# Reading a helical binder against a reductive aminase-like domain

The surface covered here is a shallow, mostly helical patch with two characters. One end is greasy, built around a methionine, an alanine and a glycine, with a tryptophan further along. The other is a polar loop rich in threonine, serine and asparagine, whose backbone is open to hydrogen bonds. It belongs to the NADPH-dependent reductive aminase-like C-terminal domain-containing protein from Actinomycetes. The binder is a 67-residue helical minibinder.

Target sequence: MIGTPSAFVFYSGSPAVVDDHRDVLAVPARIHYVGEDPGHAALYDAALLSGMYGMLAGVTHAFALLRAEDIDPTTFAPLLVDWITTTTGSAHDLAHRLTTGDYTTNVTSNLGMQAAGIPTFVDTAKSQGVDPRLLMPYFDLMAQRAASGKSQEDTAGLVDDLRQSG

Starting binder sequence: GQLEEAKKIMQEINKTDLGSPEAKELADKLMKLAEKIIEDNEDNMDEETKFILPEIMFVISVVLAKQ

Structure prediction before any mutation:
Amino acid sequence: MIGTPSAFVFYSGSPAVVDDHRDVLAVPARIHYVGEDPGHAALYDAALLSGMYGMLAGVTHAFALLRAEDIDPTTFAPLLVDWITTTTGSAHDLAHRLTTGDYTTNVTSNLGMQAAGIPTFVDTAKSQGVDPRLLMPYFDLMAQRAASGKSQEDTAGLVDDLRQSG
Amino acid sequence: GQLEEAKKIMQEINKTDLGSPEAKELADKLMKLAEKIIEDNEDNMDEETKFILPEIMFVISVVLAKQ
């Protein structure tokens, strides 16, 4: 994965081999050792790119909402970039909740609140002639978990719902 | 401070029926607080305020839509 937009190269394998070659492995890019499992390097790369494409889907939807209006997209872009950059910090809180299993303490906009907001986004897309397909799978997941008795939770629990039971 | 007060109001809204008069009253209070936060931080908003303020506005909009 050398030359990816993230400027990170992930690798996995034996710690002893990695430690012996760390200085050579580090030269072309920022390099992160991700463990002994040889499949983890590719997994980390796919996970980062999946996060990137999820974000780009949201960006695409946001600009589509404006397309029918006389709005300069170059004026909107800095606002959107600032918003997304600021809110990405929530990934740290999500990771902490996954580690502790605590989805309910100190939640400010819980899953029930967010699911209640879905009609506003769907109606706005309809008003602007926009197909909300890029967001609907996520909205459906939110609504399903909220209806399952978990409306007081943070959205972190959606990660658990994506896991196939088995 | 103002951010902690806003978080407490949002947590109280979580305990309400969003279509209720109680939720409306709390949303109105939260809106006045948001206006003050914006005014007090107009030129120098830190990262925490930048992060929470949009969440505040979202919660207000959801409650008002349920009225």

In the starting design, helix 3 of the binder does most of the greasy work: F58, V59 and V62 sit against the target's M113 and its neighbors, F51 covers T86, T87 and S90, and P54 meets W83. Helix 1 handles the target's loop, with K7 and M10 against T108 and N14 hydrogen bonding around V107 to N110. Every structure and every outcome below is computed, not measured, so whether any of these designs really binds is unknown.

## 1. P54I

The edit replaces a proline in the middle of binder helix 3, where P54 rests against the target's W83. Isoleucine is larger and more flexible, and just as greasy.

In comparison to the starting design, the binder carrying P54I shows a predicted gain in affinity for the target. I54 still meets W83 and now also reaches T86 and T87. That broader greasy contact probably outweighs some modelled losses elsewhere, including two of N14's hydrogen bonds. P54I joins the working design.

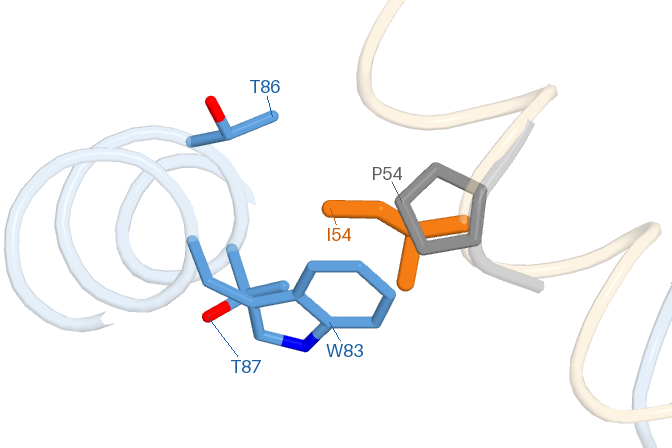
Close-up of P54I, with the old side chain in gray, the new one in orange and the target's W83, T86 and T87 in blue. In every panel, a dashed line is a polar contact in that particular model; the text follows the consensus of the predictions, so the two can differ.

## 2. M10H and Q11I

Both edits fall on binder helix 1, facing the target's loop. M10 lies against T108, while Q11 sits loosely near N106, V107 and T108. Histidine brings a polar ring to the first position; isoleucine removes an amide from the second.

The pair is likely, relative to the working design, strongly detrimental to binding the target. The model finds no placement for the variant that can be trusted, so there are no new contacts to read. Losing M10's flexible, greasy side chain may contribute, but the two edits can't be separated. The working design is unchanged.

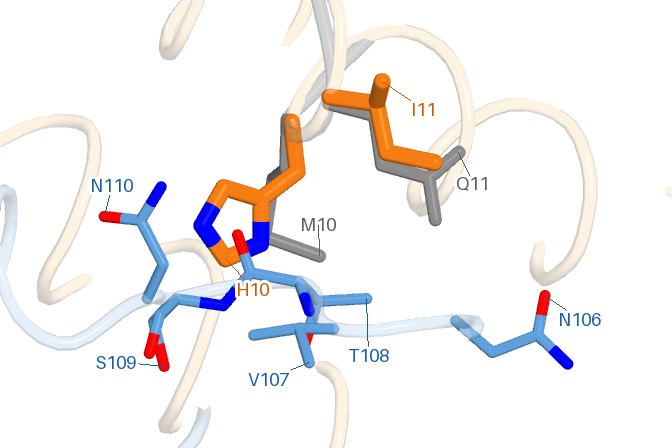
Close-up of M10H and Q11I, with the variant laid onto the earlier design's pose near the target's N106, V107, T108, S109 and N110.

## 3. N14T

N14, on binder helix 1, hydrogen bonds to the backbone of the target's T108. Threonine is also polar, but it is shorter and has a hydroxyl in place of the amide.

Effect on predicted affinity, N14T: detrimental. T14 rests against the target's N110, and the hydrogen bond to T108 is gone. As this is a single edit, the loss belongs to it, and the missing hydrogen bond is the likely reason. N14 stays.

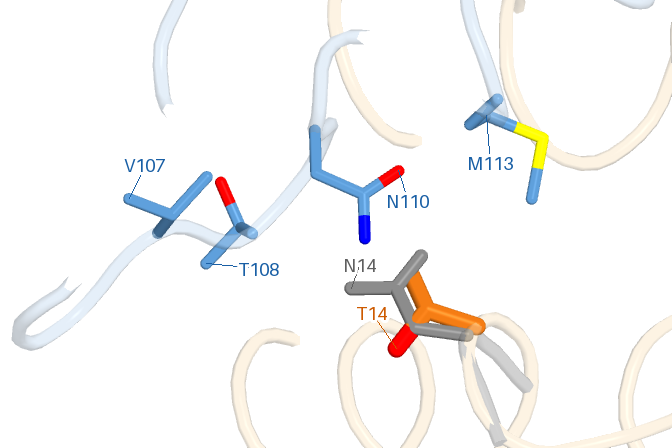
Close-up of N14T beside the target's V107, T108, N110 and M113.

## 4. E47D, E55S and V59T

Three edits shorten or polarize binder helix 3. E47 only grazes the target's T86. E55 hydrogen bonds to T108 and S109, and V59 sits against M113.

Given E47D, E55S and V59T, the model would expect binding that is diminished. It offers no reliable pose, so the fate of each contact is unknown. A plausible reason is that serine is too short to replace E55's reach, though a polar threonine facing M113 could matter as much. The working design keeps all three original residues.

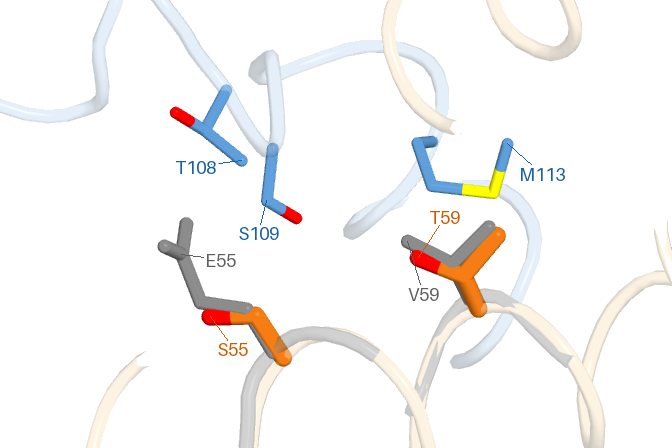
Close-up of E55S and V59T near the target's T108, S109 and M113.

## 5. L18I

L18 sits in the loop after binder helix 1 and rests against the target's M113. Isoleucine has the same atoms in a different branching pattern.

Here's my read on L18I: probably no real difference in predicted affinity. I18 keeps the contact with M113, as might be expected when size and greasiness are preserved. The model also draws extra hydrogen bonds from N14 and E47, yet they bring no predicted benefit. The edit is not carried forward.

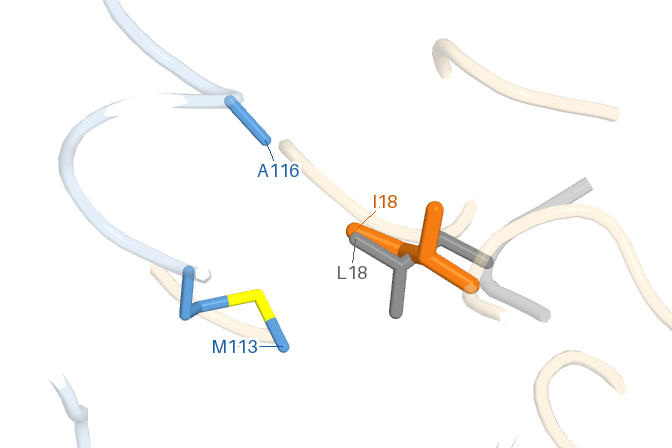
Close-up of L18I beside the target's M113 and A116.

## 6. E47Y, K50L and I54V

All three edits are on binder helix 3. E47 and K50 lie at the margin, each only grazing the target's T86, while I54 covers W83, T86 and T87. The edits remove two charges and trim one carbon from I54.

One would expect this variant, compared with the working design, to bind the target much more weakly. No dependable pose comes back. Trading two charged side chains for an aromatic and a greasy one at the rim may be poorly tolerated, but no single edit can be blamed. The working design stands.

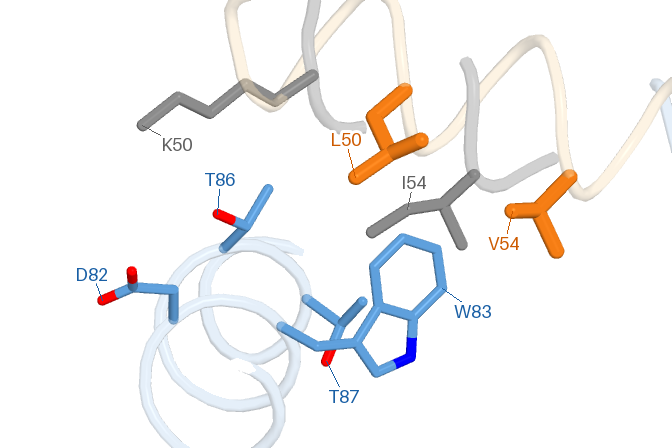
Close-up of K50L and I54V near the target's D82, W83, T86 and T87.

## 7. N14L and I54V

Here I54V appears again, this time with N14L. In the working design, N14 hydrogen bonds to the backbone of the target's T108, and I54 covers W83, T86 and T87.

In comparison to the working design, the binder carrying N14L and I54V shows a predicted loss of affinity for the target. The pose is too uncertain to read. Leucine cannot make a side-chain hydrogen bond, which probably hurts beside this polar loop; the smaller V54 may add to the loss. Neither edit is kept.

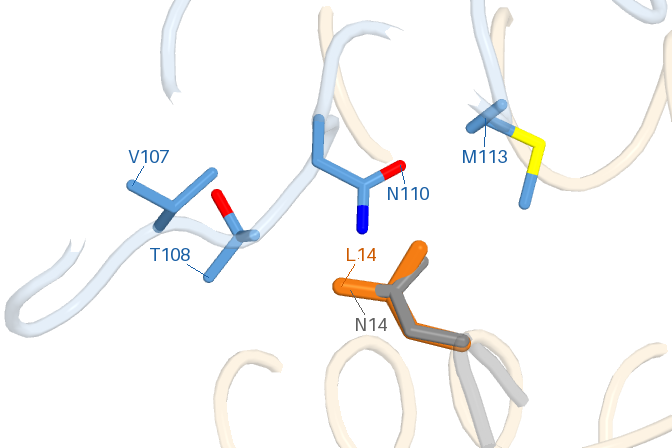
Close-up of N14L beside the target's V107, T108, N110 and M113.

## 8. K7L, Q11E and V62I

K7 and Q11 are on binder helix 1, K7 against the target's T108 and Q11 loosely beside N106, V107 and T108. V62, on helix 3, fits against M113, A116 and G117. The edits remove a positive charge, add a negative one and enlarge a valine by one carbon.

The trio is likely, relative to the working design, strongly detrimental to binding the target. With no trustworthy pose, the contacts don't say why. The shift toward negative charge on helix 1 is one candidate, and crowding at V62 is another. The working design is unchanged.

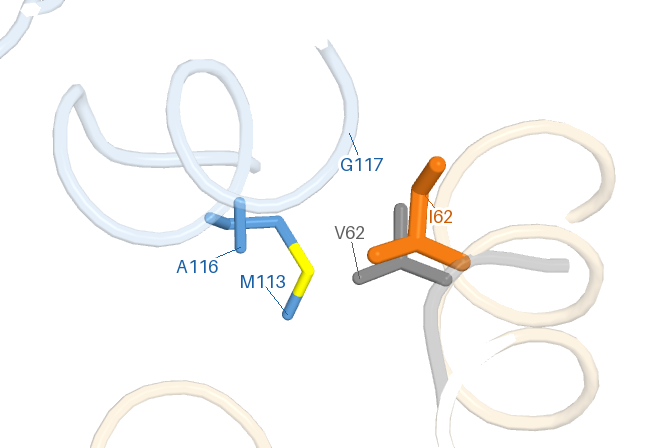
Close-up of V62I near the target's M113, A116 and G117.

## 9. K7Q, M10F and F51D

K7 and M10 both sit against the target's T108. F51, on binder helix 3, covers T87 and S90. The first edit removes a charge, the second swaps a flexible side chain for a rigid ring, and the third puts a small acid where an aromatic was.

Effect on predicted affinity, K7Q with M10F and F51D: strongly detrimental. The model can't place this variant with confidence. F51D is the most drastic change, since it gives up a large greasy surface for a charge, but the trial doesn't isolate it. All three original residues remain.

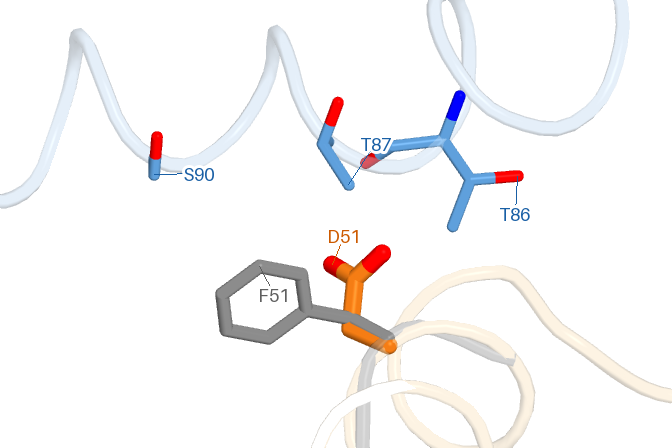
Close-up of F51D, with the variant laid onto the earlier design's pose near the target's T86, T87 and S90.

## 10. Q11M and F51Y

Q11 lies loosely along the target's loop at N106, V107 and T108, and F51 rests on T87 and S90. Methionine makes position 11 greasy and flexible. Tyrosine keeps the aromatic ring at position 51 and adds a hydroxyl.

Given Q11M and F51Y, the model would expect binding that is improved. M11 now settles against N106, Y51 holds T87 and S90, and N14 regains a hydrogen bond to the backbone of V107. The firmer contact from M11 is a likely contributor, though the edits arrive together and share the credit. Both enter the working design.

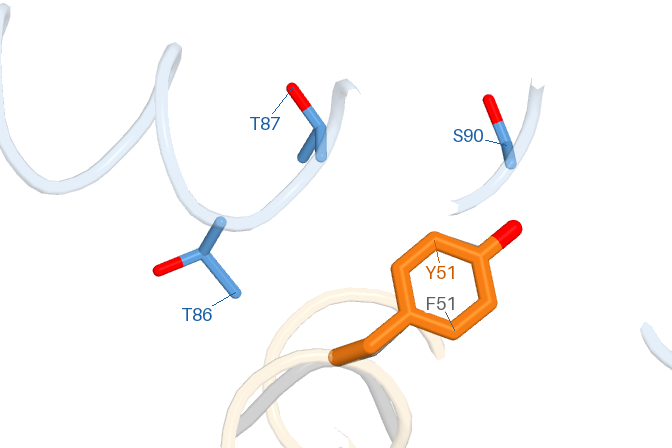
Close-up of F51Y beside the target's T86, T87 and S90.

## 11. N14S, I54L and K66Y

N14 now hydrogen bonds to the backbone of the target's V107 and T108 and rests on N110. I54 covers W83, T86 and T87. K66, near the end of binder helix 3, lies against A116.

Here's my read on N14S, I54L and K66Y: probably a loss in predicted affinity. Y66 gains a hydrogen bond to the backbone of A116, but S14 merely brushes N110 and M113, L54 keeps only W83, and M11 lets go of N106. The shorter serine's lost hydrogen bonds are a likely part of the cause. None of the three is kept.

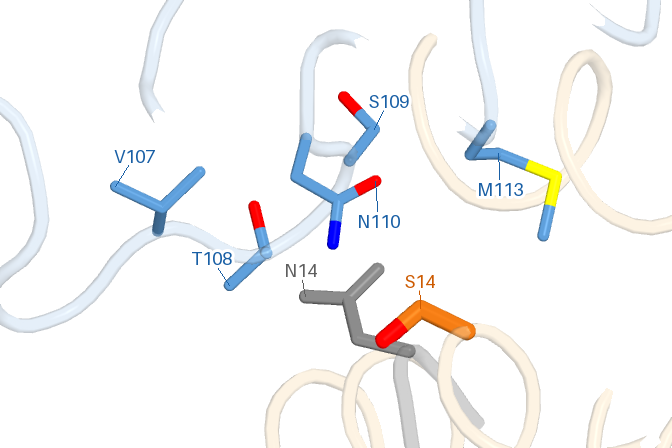
Close-up of N14S beside the target's V107, T108, S109, N110 and M113.

## 12. K7D, N14D and V62L

K7 sits on the target's T108, N14 bonds to the backbone of V107 and T108, and V62 rests against M113 and A116. Two edits put acids on binder helix 1, and the third enlarges the valine.

One would expect this variant, compared with the working design, to bind the target much more weakly. The predicted pose is unreliable. N14D is close in size to the original but swaps a neutral amide for a negative charge, and K7D reverses a charge, so an electrostatic cost is plausible. The edits remain entangled, and the working design stays put.

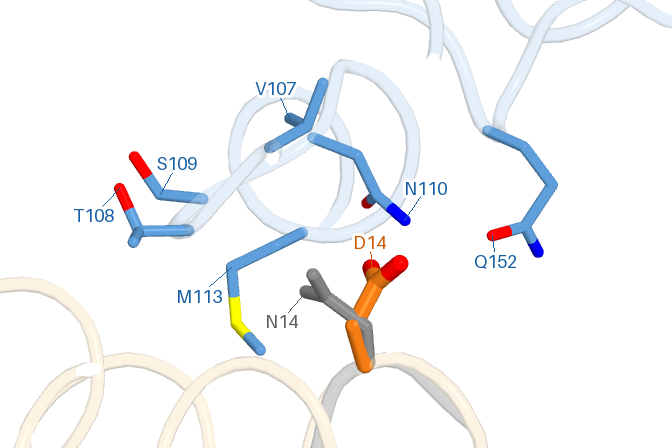
Close-up of N14D, with the variant laid onto the earlier design's pose near the target's V107, T108, S109, N110, M113 and Q152.

## 13. I54L

This variant tests I54L alone. I54 touches the target's W83, T86 and T87, and leucine differs from it only in where the side chain branches.

In comparison to the working design, the binder carrying I54L shows a predicted loss of affinity for the target. L54 keeps W83 and T86 but misses T87. With size and greasiness equal, shape is the likely difference. I54 remains.

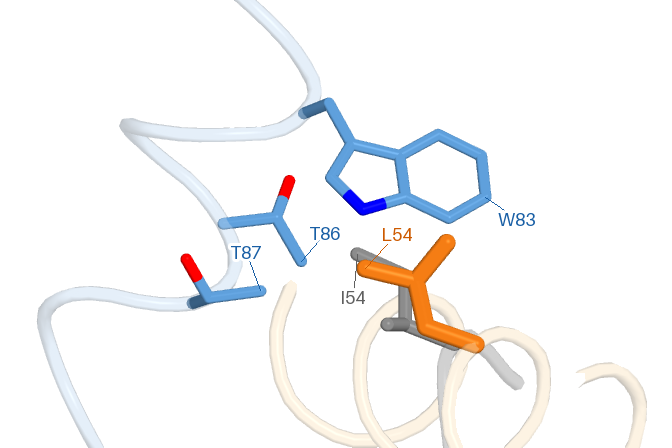
Close-up of I54L beside the target's W83, T86 and T87.

## 14. I13A, M57K and A65S

These edits lie at the edges of the interface. I13, on binder helix 1, only brushes the target's M113. M57, on helix 3, has no steady contact, and A65 grazes T120.

The trio is likely, relative to the working design, beneficial for binding the target. K57 now lies against W83, while A13 and S65 touch as lightly as their predecessors did. N14 and K66 also gain hydrogen bonds, to the backbone of N110 and A116. The new contact at W83 is a reasonable part of the explanation, but the edits are not separated. All three are carried forward.

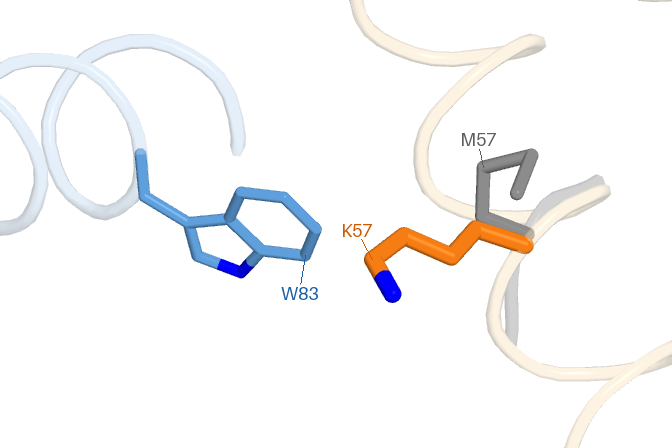
Close-up of M57K beside the target's W83.

## 15. E47Q and K66Q

Both edits replace a charged side chain with a neutral amide. E47 grazes the target's T86; K66 hydrogen bonds to the backbone of A116 and rests against it.

Effect on predicted affinity, E47Q with K66Q: none expected. Q47 still grazes T86, and Q66 keeps its hydrogen bond to A116 with less contact around it. N14 loses its bond to the backbone of T108. Keeping polarity at both positions may be enough here. The working design is unchanged.

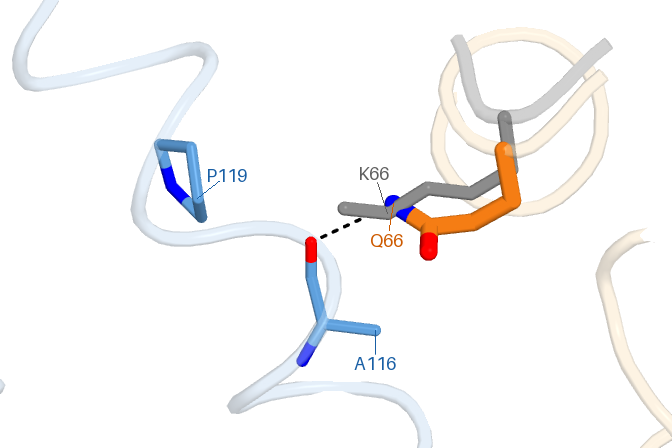
Close-up of K66Q beside the target's A116 and P119.

## 16. K7E, E47I and V62T

K7 rests on the target's T108, E47 grazes T86, and V62 fits against M113, A116 and G117. The edits reverse one charge, remove another and put a hydroxyl into the greasy end of the interface.

Given K7E, E47I and V62T, the model would expect binding that is diminished. E7 still sits on T108 and I47 even gains a firmer hold on T86, but T62 loses G117. Threonine's polarity beside M113 and A116 is a possible cause, as is the reversed charge at position 7. None is adopted.

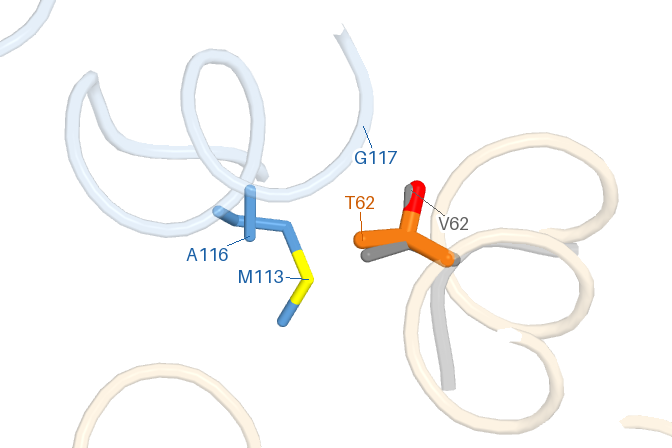
Close-up of V62T beside the target's M113, A116 and G117.

## 17. A13F, K57I and V59M

A13 brushes the target's M113, V59 sits squarely against it, and K57 lies on W83. Two edits add bulk near M113, and the third replaces lysine with a greasy side chain.

Here's my read on A13F, K57I and V59M: probably a large loss in predicted affinity. All three new side chains touch the target, so the contact list alone doesn't explain the drop. Crowding around M113 is a fair guess, and N14 gives up its hydrogen bonds to the backbone of T108 and N110 in exchange for one to N110's side chain. The working design keeps A13, K57 and V59.

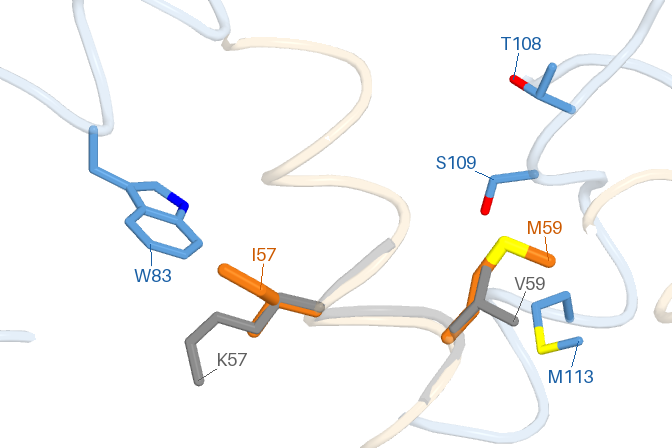
Close-up of K57I and V59M near the target's W83, T108, S109 and M113.

## 18. K66Q

K66Q now stands alone. K66 both hydrogen bonds to the backbone of the target's A116 and lies against it.

One would expect the K66Q variant, compared with the working design, to bind the target just as tightly. Q66 keeps the hydrogen bond but not the broader contact, and N14 again loses its bond to T108. The positive charge at position 66 therefore seems dispensable in the model. The edit is not carried forward.

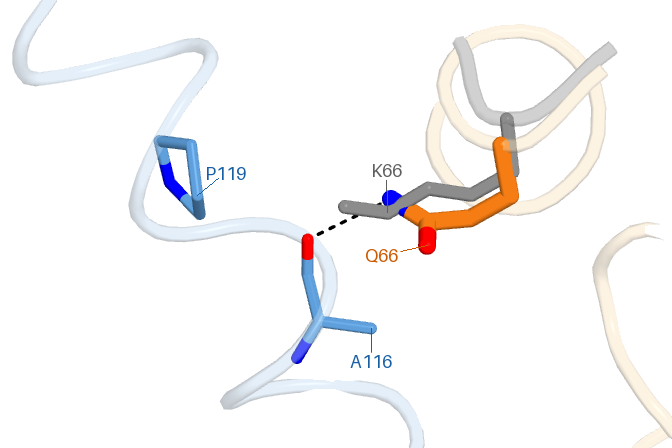
Close-up of K66Q beside the target's A116 and P119.

## 19. A34G, I52V and I60T

None of these binder residues has a steady contact with the target. A34 is on helix 2; I52 and I60 are on helix 3. All three edits make the side chain smaller, and I60T also makes it more polar.

In comparison to the working design, the binder carrying A34G, I52V and I60T shows a predicted gain in affinity for the target. The new side chains still don't touch the target. V63 picks up M113, while N14 loses its bond to the backbone of T108. These small shifts hardly account for the gain, so its cause remains open. All three edits join the working design.

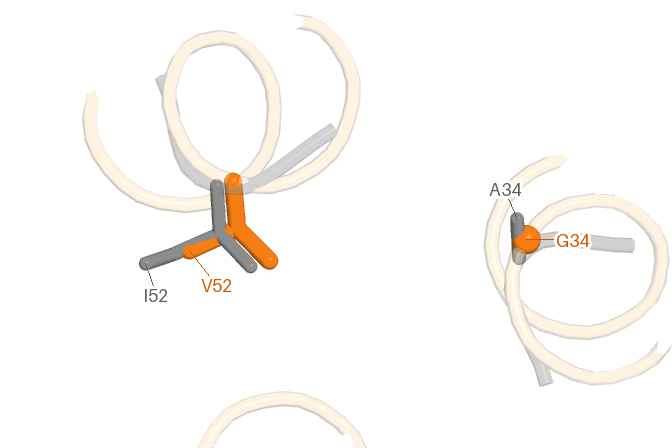
Close-up of A34G and I52V, with no target residue close enough to be drawn.

## The final design

The variant from trial 19 is the best overall, and its predicted improvement over the starting design is large. It carries P54I, Q11M, F51Y, I13A, M57K, A65S, A34G, I52V and I60T. In its confidently modelled interface, K50 also forms a salt bridge with the target's D82.

Final binder sequence: GQLEEAKKIMMEANKTDLGSPEAKELADKLMKLGEKIIEDNEDNMDEETKYVLIEIKFVTSVVLSKQ

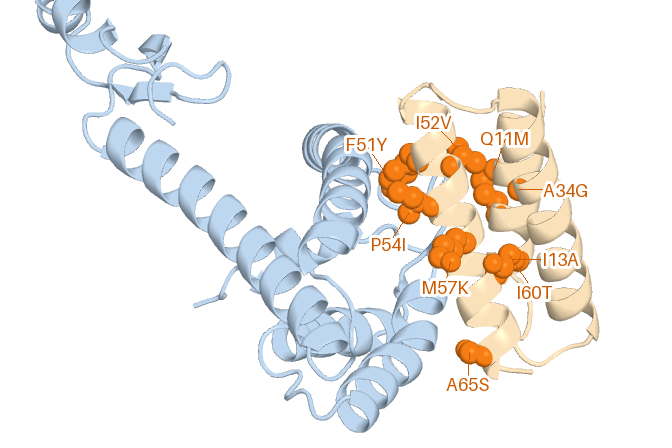
The whole final complex, with the target in pale blue, the binder in pale orange and the side chains that differ from the start shown as orange spheres.

## What this target wants from a binder

The predictions favor a greasy, closely fitted helix 3. Position 54 is the clearest case: isoleucine beats both proline and leucine when each is compared singly, and valine appears only in losing combinations. Around the target's M113, valine at 59 and 62 is the safer choice. Larger or more polar replacements there always accompany losses, though never alone. Position 51 favors an aromatic ring, with tyrosine part of a winning pair and aspartate part of a heavy loss.

Against the target's loop, the predictions favor asparagine at 14, which can hydrogen bond to the exposed backbone. Threonine fails there by itself, and leucine, serine and aspartate fail in company. Lysine at 7 and methionine at 10 are best left alone, since every variant that changes them loses, again always in combination. Methionine suits position 11 as part of a winning pair.

The rim is more forgiving. Position 66 accepts lysine or glutamine, and position 18 accepts leucine or isoleucine. Lysine at 57 reaches W83 and arrives with a gain. What to avoid, on this evidence, is an acid on helix 1, added bulk near M113, or the loss of N14's amide. A longer contact list is no guarantee either: some variants gain contacts without any predicted benefit, and one improves through edits that never touch the target.